# A nanobody against a Methanothrix DsrH family protein

We started with a 118-residue nanobody, modelled against a helix and the neighbouring strands of a DsrH family protein from Methanothrix. Every structure and outcome here was computed, and nothing was measured.

The target sequence: MSSVFILTKPPGNPRAELCLRMLSRNFRLYLLGDGVYNILSGCLGGAEGEIFAFTQDLRERGVSAAGIKELDDYSVMVDDIMDAGSVFAF

The starting nanobody, numbered sequentially: QVQLVETGGGLVQAGGSLRLSCATSGFTGGFLLEGWYRQAPGKERELVASIIDGGYLHYADSVKGRFTISRDNAKNTISLEMNSLKPDDTAVYYCNIVTRGPRAENNWGQGTQVTVSS

In silico complex, binder last:
């Protein structure tokens, strides 16, 4: 069963580092707000889970999705959080 | 110990207004999600409105332009202002908080009944 991870902190933040170390197979990771900067650090390469970012957050910060799935509203994430067996937010 | 207490439900005529309030207490960290859900008889619980990460707002299509979610930090309340109410808005309304942290915790209030008569 996959776990849902919400990451709001940029690279270098201890909570972001913890989040990324906790990722395993079959995860779903939502990059929210400053969390989208983690795309630029290259730390997400080779991950086996699904990774999502929001168009608004990317545009506001000048970050390219770089192959990350873009979402244009929050409904998918909210539903996923509510339906998941485990949710971790950073 | 965390608590969520909803108030403000009741019976109202179609076209009327109600303001729901959710008093929050006992939470020690920030909130990832703060919201209102509703459940009508025989239907699944559905999201009405949410405050995401303390600032992003989301509304179900059926309530856009009629409902407003807000937070009053001084009073530790999350409110749902409901205008232009329709019979289809009849439901039990639940306050919801998902906490931040390494492990998010999902918390629900007891619910408050809203009944909109035609």
């Amino acid at each position: 069963m996959s776990s849902v991870f919400i990451l709001t902190k940029p690279p270098g933040n201890p909570r972001a580092e913890l989040c990324l170390r906790m990722l395993s197979r079959n995860f779903r990771l939502y990059l929210l707000g400053d969390g989208v900067y983690n795309i630029l650090s290259g730390c997400l390469g080779g991950a086996e889970g699904e990774i999502f970012a929001f168009t608004q957050d990317l545009r506001e910060r000048g970050v390219s999705a770089a192959g990350i799935k873009e979402l244009d509203d929050y409904s998918v994430m909210v539903d996923d959080i509510m339906d998941a067996g485990s949710v971790f937010a950073f | 110990q965390v608590q969520l207490v909803e108030t403000g439900g009741g019976l109202v005529q179609a076209g009327g207004s109600l303001r729901l309030s959710c008093a929050t207490s006992g939470f020690t960290g920030g909130f990832l999600l703060e919201g209102w859900y509703r459940q009508a008889p025989g239907k699944e619980r559905e999201l009405v409105a949410s405050i995401i990460d303390g600032g992003y707002l989301h509304y179900a299509d059926s309530v856009k332009g009629r409902f407003t979610i807000s937070r009053d930090n001084a009073k530790n309340t999350i409110s749902l202002e409901m205008n232009s109410l329709k019979p289809d808005d009849t439901a039990v309304y639940y306050c919801n908080i998902v906490t931040r942290g390494p492990r998010a915790e999902n918390n629900w209030g007891q619910g408050t009944q809203v009944t909109v008569s035609s």

The nanobody's CDR1 residues L32 and L33 lay against target I6, V78 and I81. In CDR2, I52 met target Y74 and V78, D53 touched the target's own L32, and Y56 rested on target Y74 while hydrogen-bonding to target D57. CDR3's A104 paired backbones with target V87, and binder N106 and W108 leaned on target M82.

Each variant was compared with the best design so far, which we'll call the working design.

## N96H

In this binder, N96H was predicted to reduce binding. The CDR3 asparagine had only grazed target M82, yet with histidine no reliable pose emerged. The ring may have been too bulky, though so faint a contact explains little.

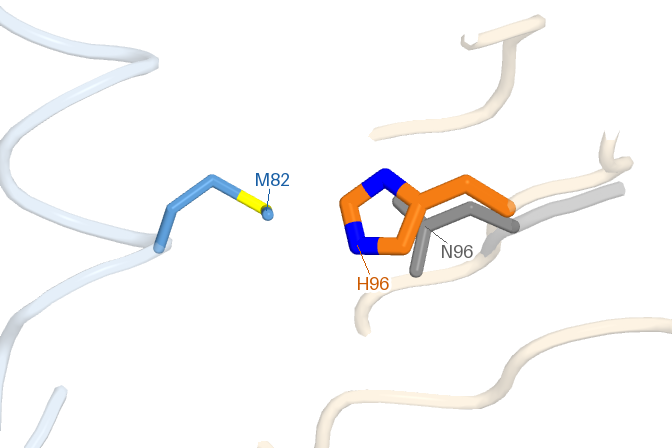
N96H beside target M82, with the old side chain gray, the new one orange and target residues blue. The close-ups each come from a single predicted structure, whose polar contacts are dashed; the text counts only contacts that most of the models share.

## D53S

Relative to the working design, D53S probably bound worse, by prediction. The CDR2 aspartate had rested against target L32, and the serine variant could not be placed confidently. Perhaps the shorter side chain lost that contact, or the aspartate had helped shape the loop.

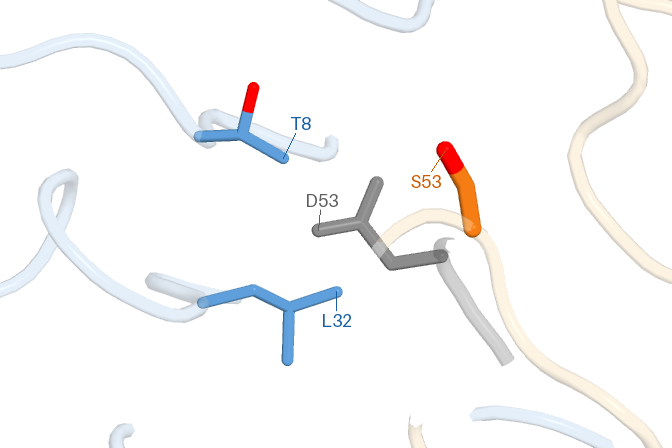
D53S with target T8 and L32.

## L33F

Given L33F, the binder was expected to bind less readily. This CDR1 leucine had sat against V78 and I81 on the target helix, and phenylalanine left the pose uncertain. Both are hydrophobic, so the rigid ring's shape was the likelier problem.

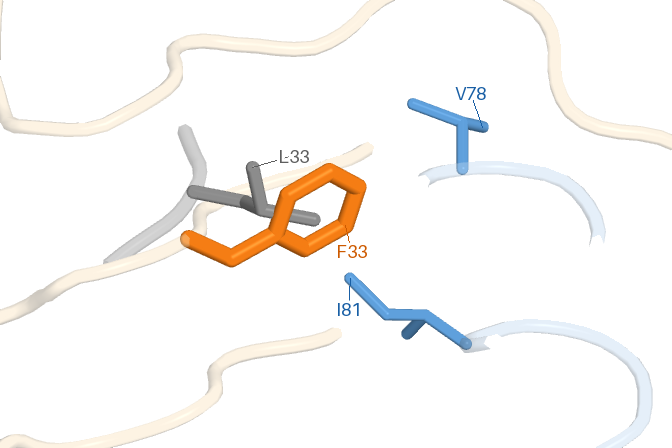
L33F with target V78 and I81.

## A104K

For A104K, the predicted binding outlook was strongly positive. Alanine in CDR3 had touched target V87 and shared a backbone hydrogen bond with it. Lysine gave up that bond but kept the packing, and hydrogen-bonded to the backbone of target I81, M82 and A84.

Look at where those residues sit: at the helix's C-terminal end, where exposed carbonyl oxygens welcome a positive charge. The lysine plausibly capped the helix. Binder L32, L33 and H58 also gained contacts with target V87, M82 and D73, respectively, while binder N106 left target M82. This became the working design.

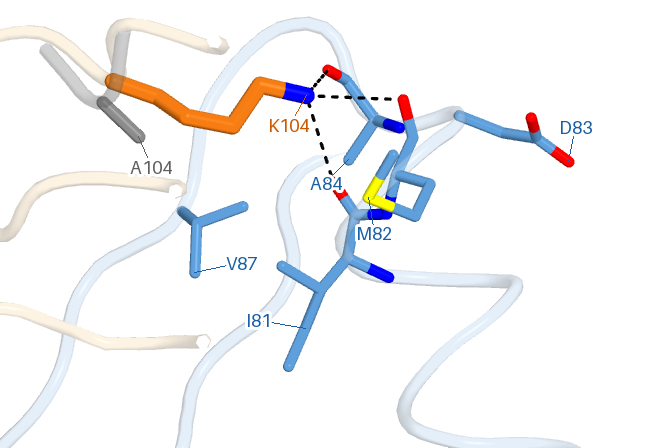
A104K with target I81, M82, D83, A84 and V87, the old binder laid onto the new pose.

## I52L/Y56F/R100N

For I52L/Y56F/R100N, the computed call was much worse. In CDR2, isoleucine had covered target Y74, M77 and V78, whereas leucine kept only M77 and reached I6. Phenylalanine at 56 kept target L32 but traded Y74 for T8. Position 100, in CDR3, barely met the target either way.

New contacts, including a backbone bond from binder G101 to target V87, did not compensate. Slipping off target Y74 and V78 may have mattered, but we cannot blame one mutation.

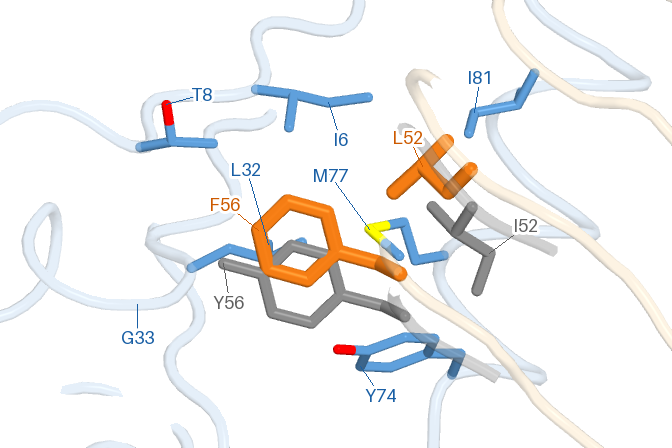
I52L and Y56F with target I6, T8, L32, Y74, M77 and I81.

## S50G/I52F/R100Q

With S50G/I52F/R100Q in place, the modelled binder appeared to fall far short of the working design. No convincing pose remained. Binder S50 in CDR2 had just brushed target V78, and R100 had brushed target A89. Binder I52 had been well packed against the helix, making its replacement a suspect, though this variant did not isolate it.

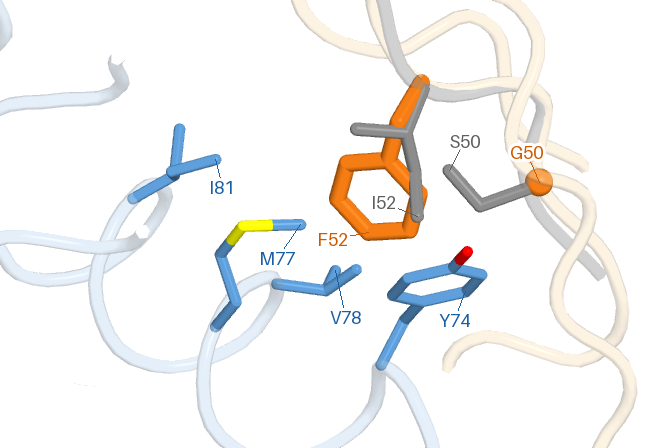
I52F and S50G laid onto the earlier pose, with target Y74, M77, V78 and I81.

## L32N/S50T/I52F

In this binder, L32N/S50T/I52F was predicted to reduce binding sharply. Again the placement was unreliable. Binder L32 had nestled among target I6, I81 and V87, poor company for a polar asparagine. But the ring at 52 and the threonine near target V78 came too, so the cause stayed ambiguous.

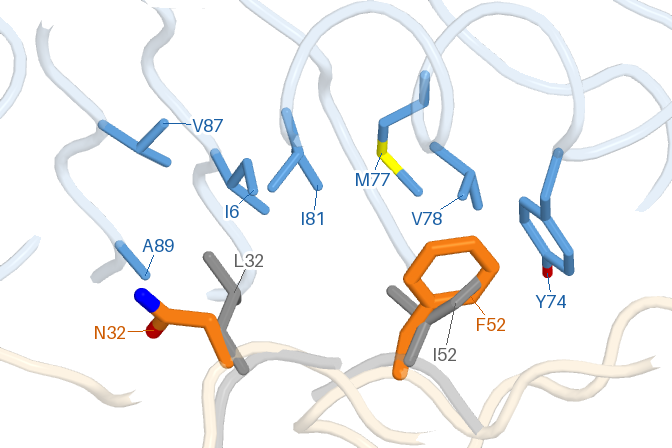
L32N and I52F laid onto the earlier pose, with target I6, Y74, M77, V78, I81 and V87.

## Y56W

Relative to the working design, Y56W was predicted to bind about the same. Tryptophan kept tyrosine's contacts with target L32 and Y74 and added T8, while binder N106 returned to target M82. Either aromatic seemed to fit, and we stayed with tyrosine.

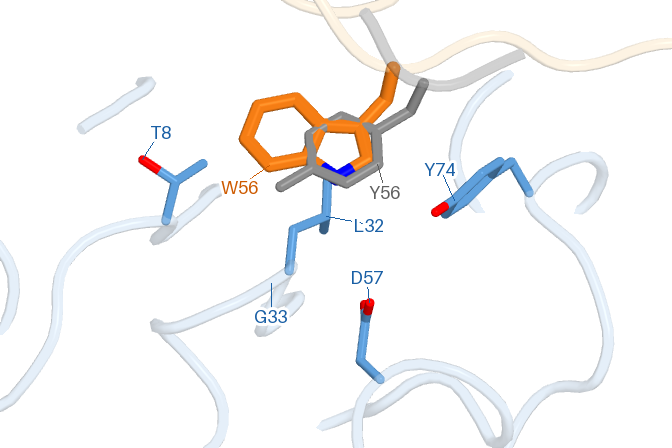
Y56W with target T8, L32, G33, D57 and Y74.

## I52M

Carrying I52M, the binder was expected to bind far less readily. Isoleucine's contacts with target Y74, M77 and V78 gave way to no dependable pose. Methionine is hydrophobic too, but longer and more flexible, suggesting that this site needed a compact, branched shape.

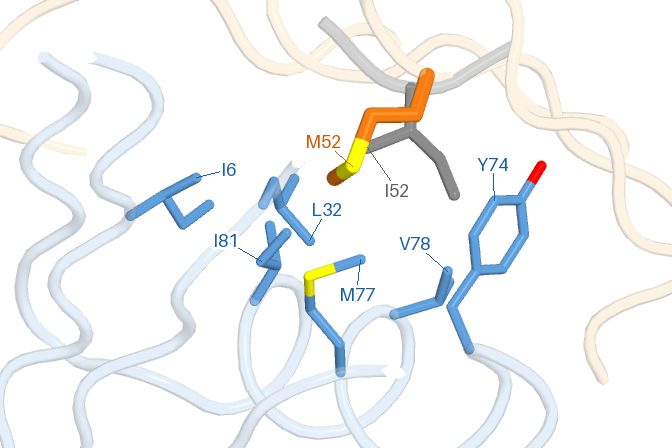
I52M with target I6, L32, Y74, M77, V78 and I81.

## I52F

For I52F alone, the predicted outlook was strongly negative. With a ring replacing isoleucine against the helix, the complex could not be modelled confidently. So this mutation could have been enough to sink both triple variants containing it. Leucine, methionine and phenylalanine all lack isoleucine's beta branch, which may have been what fitted here.

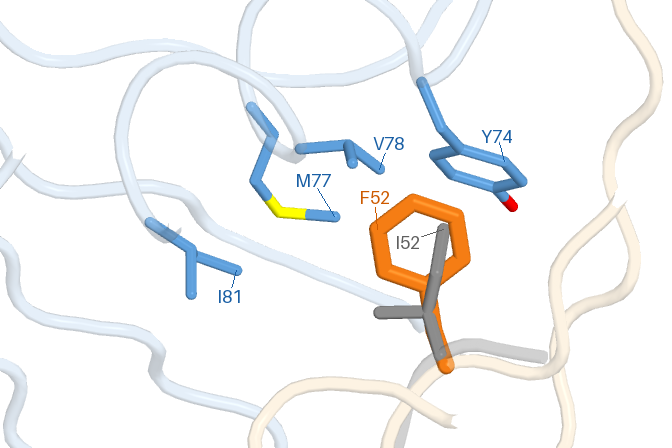
I52F laid onto the earlier pose, with target Y74, M77, V78 and I81.

## T28S/Y56W/R100P

For T28S/Y56W/R100P, the computed call was better. Position 28 in CDR1 had no lasting target contact before or after, and tryptophan again added target T8. Where arginine had grazed target A89, proline packed against V87. Binder G101 and K104 gained backbone hydrogen bonds to target V87 and G85, and framework Y37 reached target M82. Binder D61 also no longer sat near the like-charged target D73.

Since Y56W alone had been neutral, it is tempting to think proline steadied CDR3 along the target strand, but no variant tested it separately. All three mutations entered the working design.

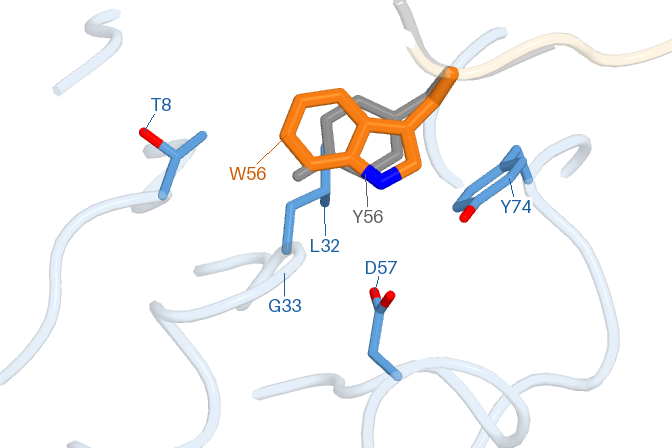
Y56W with target T8, L32, G33, D57 and Y74.

## V98W

With V98W in place, the modelled binder appeared to underperform the working design badly. The CDR3 valine had touched target I81, and tryptophan added M82 and V87. However, binder G101 and P102 lost their hydrogen bonds to target V87 and S86, and binder Y37 left target M82. The big ring probably pried the loop off the strand, a cost that a new bond from binder W56 to target D57 did not repay.

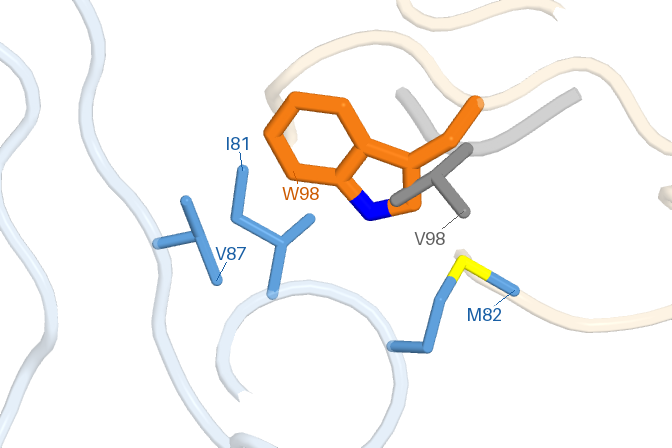
V98W with target I81, M82 and V87.

## V98G

In this binder, V98G was predicted to weaken binding greatly. Glycine removed the side chain that had met target I81, and no trustworthy pose was found. It may have left a cavity and loosened the loop. Taken with tryptophan, this suggested a position needing modest bulk.

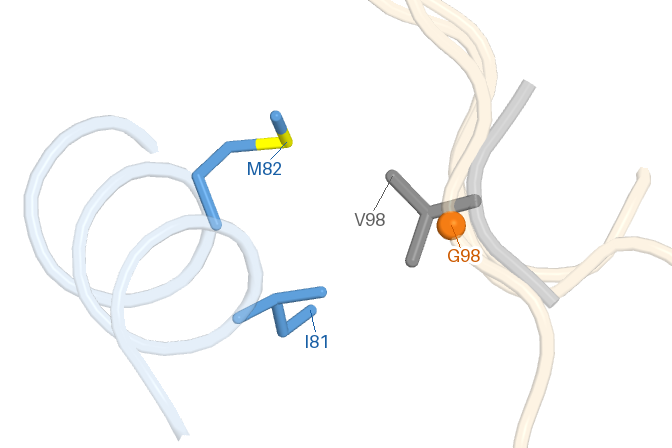
V98G with target I81 and M82.

## G55E

Relative to the working design, G55E probably bound better, according to the prediction. Neither glycine nor glutamate at this CDR2 position touched the target consistently, so the contacts do not explain the gain. We carried it forward.

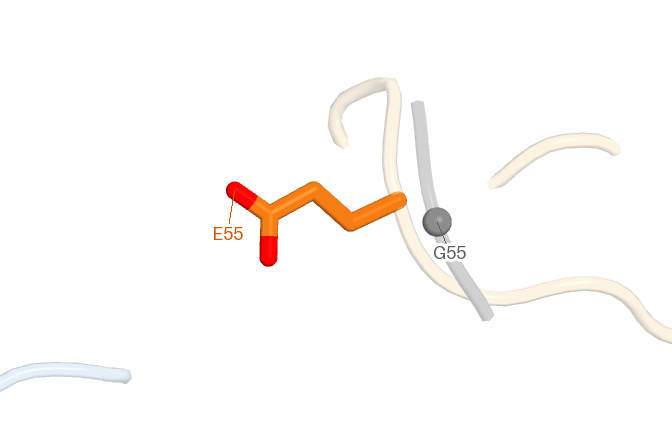
G55E, with no target residue close enough to be drawn.

## W56Y/K104A/N106S

Given W56Y/K104A/N106S, the binder was expected to bind less readily. Tyrosine lost target T8. Alanine kept the backbone bond to target G85 but lost lysine's bonds to the helix end. In CDR3, N106 had packed against target M82 and bonded to its backbone, whereas serine hardly reached it. The earlier single mutations pointed toward the lysine more than the tryptophan, though N106S may have contributed.

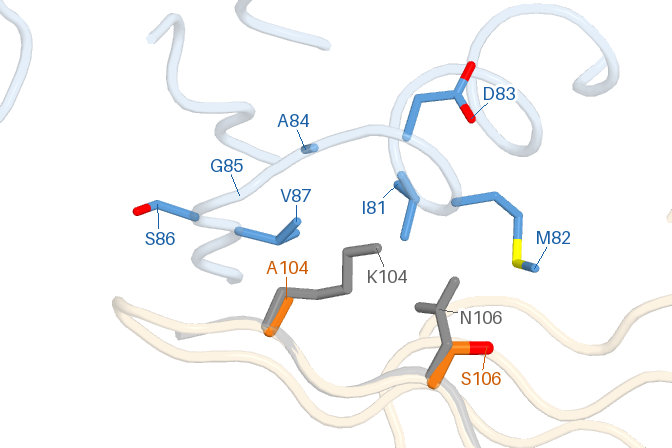
K104A and N106S with target residues I81 through V87.

## L33S

For L33S, the predicted outlook was strongly negative. Leucine had covered target V78, I81 and M82, while serine only skimmed I81. A small polar group presumably left that hydrophobic patch poorly covered. Since phenylalanine had also fared worse, leucine's size and shape both seemed to matter.

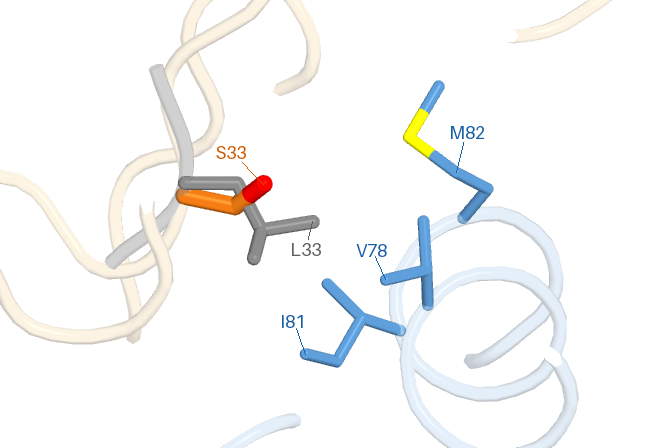
L33S with target V78, I81 and M82.

## G101D

For G101D, the computed call was much worse. Aspartate preserved this CDR3 position's backbone bond to target V87, but CDR1 rearranged. Binder L32 lost target I81 and V87, binder L33 lost target M82, and binder F31 moved onto target I6, I81 and A89. A charged side chain beside this hydrophobic strand may have disturbed the fit.

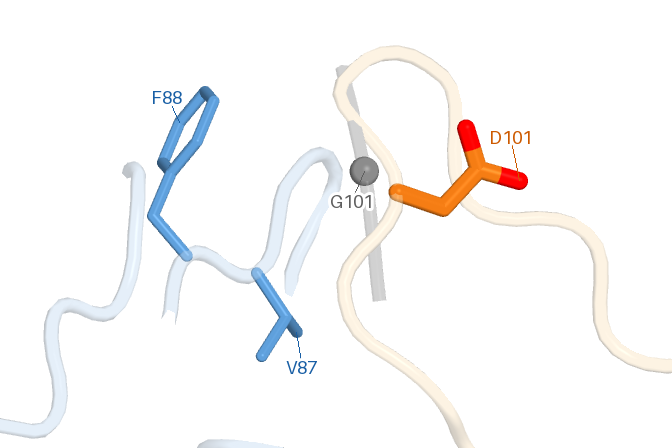
G101D with target V87 and F88.

## G101M

With G101M in place, the modelled binder appeared to trail the working design. Methionine packed against target S86, V87 and F88 but lost glycine's backbone bond. Binder P102 and K104 also lost their bonds to target S86 and G85. With a charged and a hydrophobic replacement both faring worse, the loop probably needed glycine's smallness or flexibility.

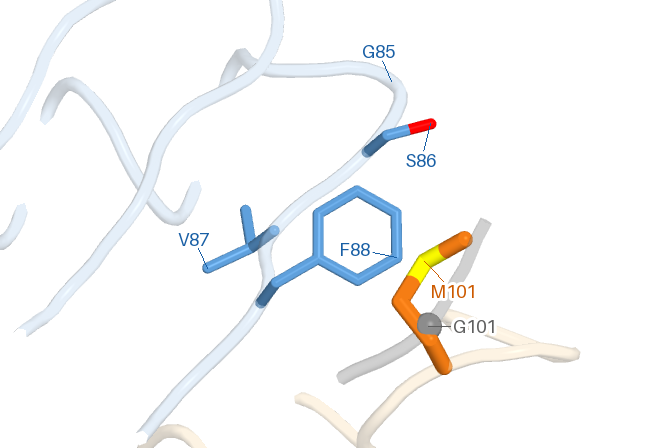
G101M with target G85, S86, V87 and F88.

## The final design and what the target wants

The best design overall carried T28S/G55E/Y56W/R100P/A104K. It had a confidently modelled interface and was predicted to bind far better than the start.

Its sequence: QVQLVETGGGLVQAGGSLRLSCATSGFSGGFLLEGWYRQAPGKERELVASIIDGEWLHYADSVKGRFTISRDNAKNTISLEMNSLKPDDTAVYYCNIVTPGPRKENNWGQGTQVTVSS

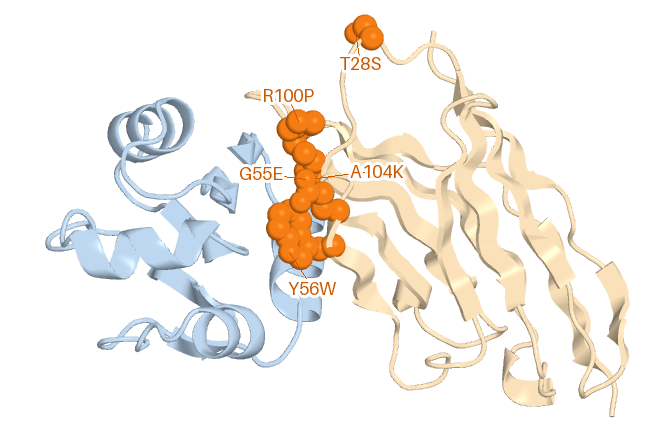
The final complex, with the target pale blue, the binder pale orange and side chains differing from the start as orange spheres.

So what did this target want? The predictions favored closely fitted aliphatic side chains along its helix: binder I52 against target Y74, M77 and V78, L33 against V78, I81 and M82, and V98 near I81 and M82. Binder L32 covered target I81 and V87, though it was never changed alone. Either tyrosine or tryptophan served at binder position 56, against target L32 and Y74.

They also favored bonds to the target's backbone. Lysine at 104, which reached the helix end, brought the largest predicted gain. Glycine at 101, flanked by prolines, let CDR3 bond along target G85 to V87.

What the predictions disfavored was resizing the side chains at binder positions 33 and 98, replacing I52 even with other hydrophobic residues, and adding a side chain at 101. Extra packing did not pay when it cost the backbone bonds along the target strand.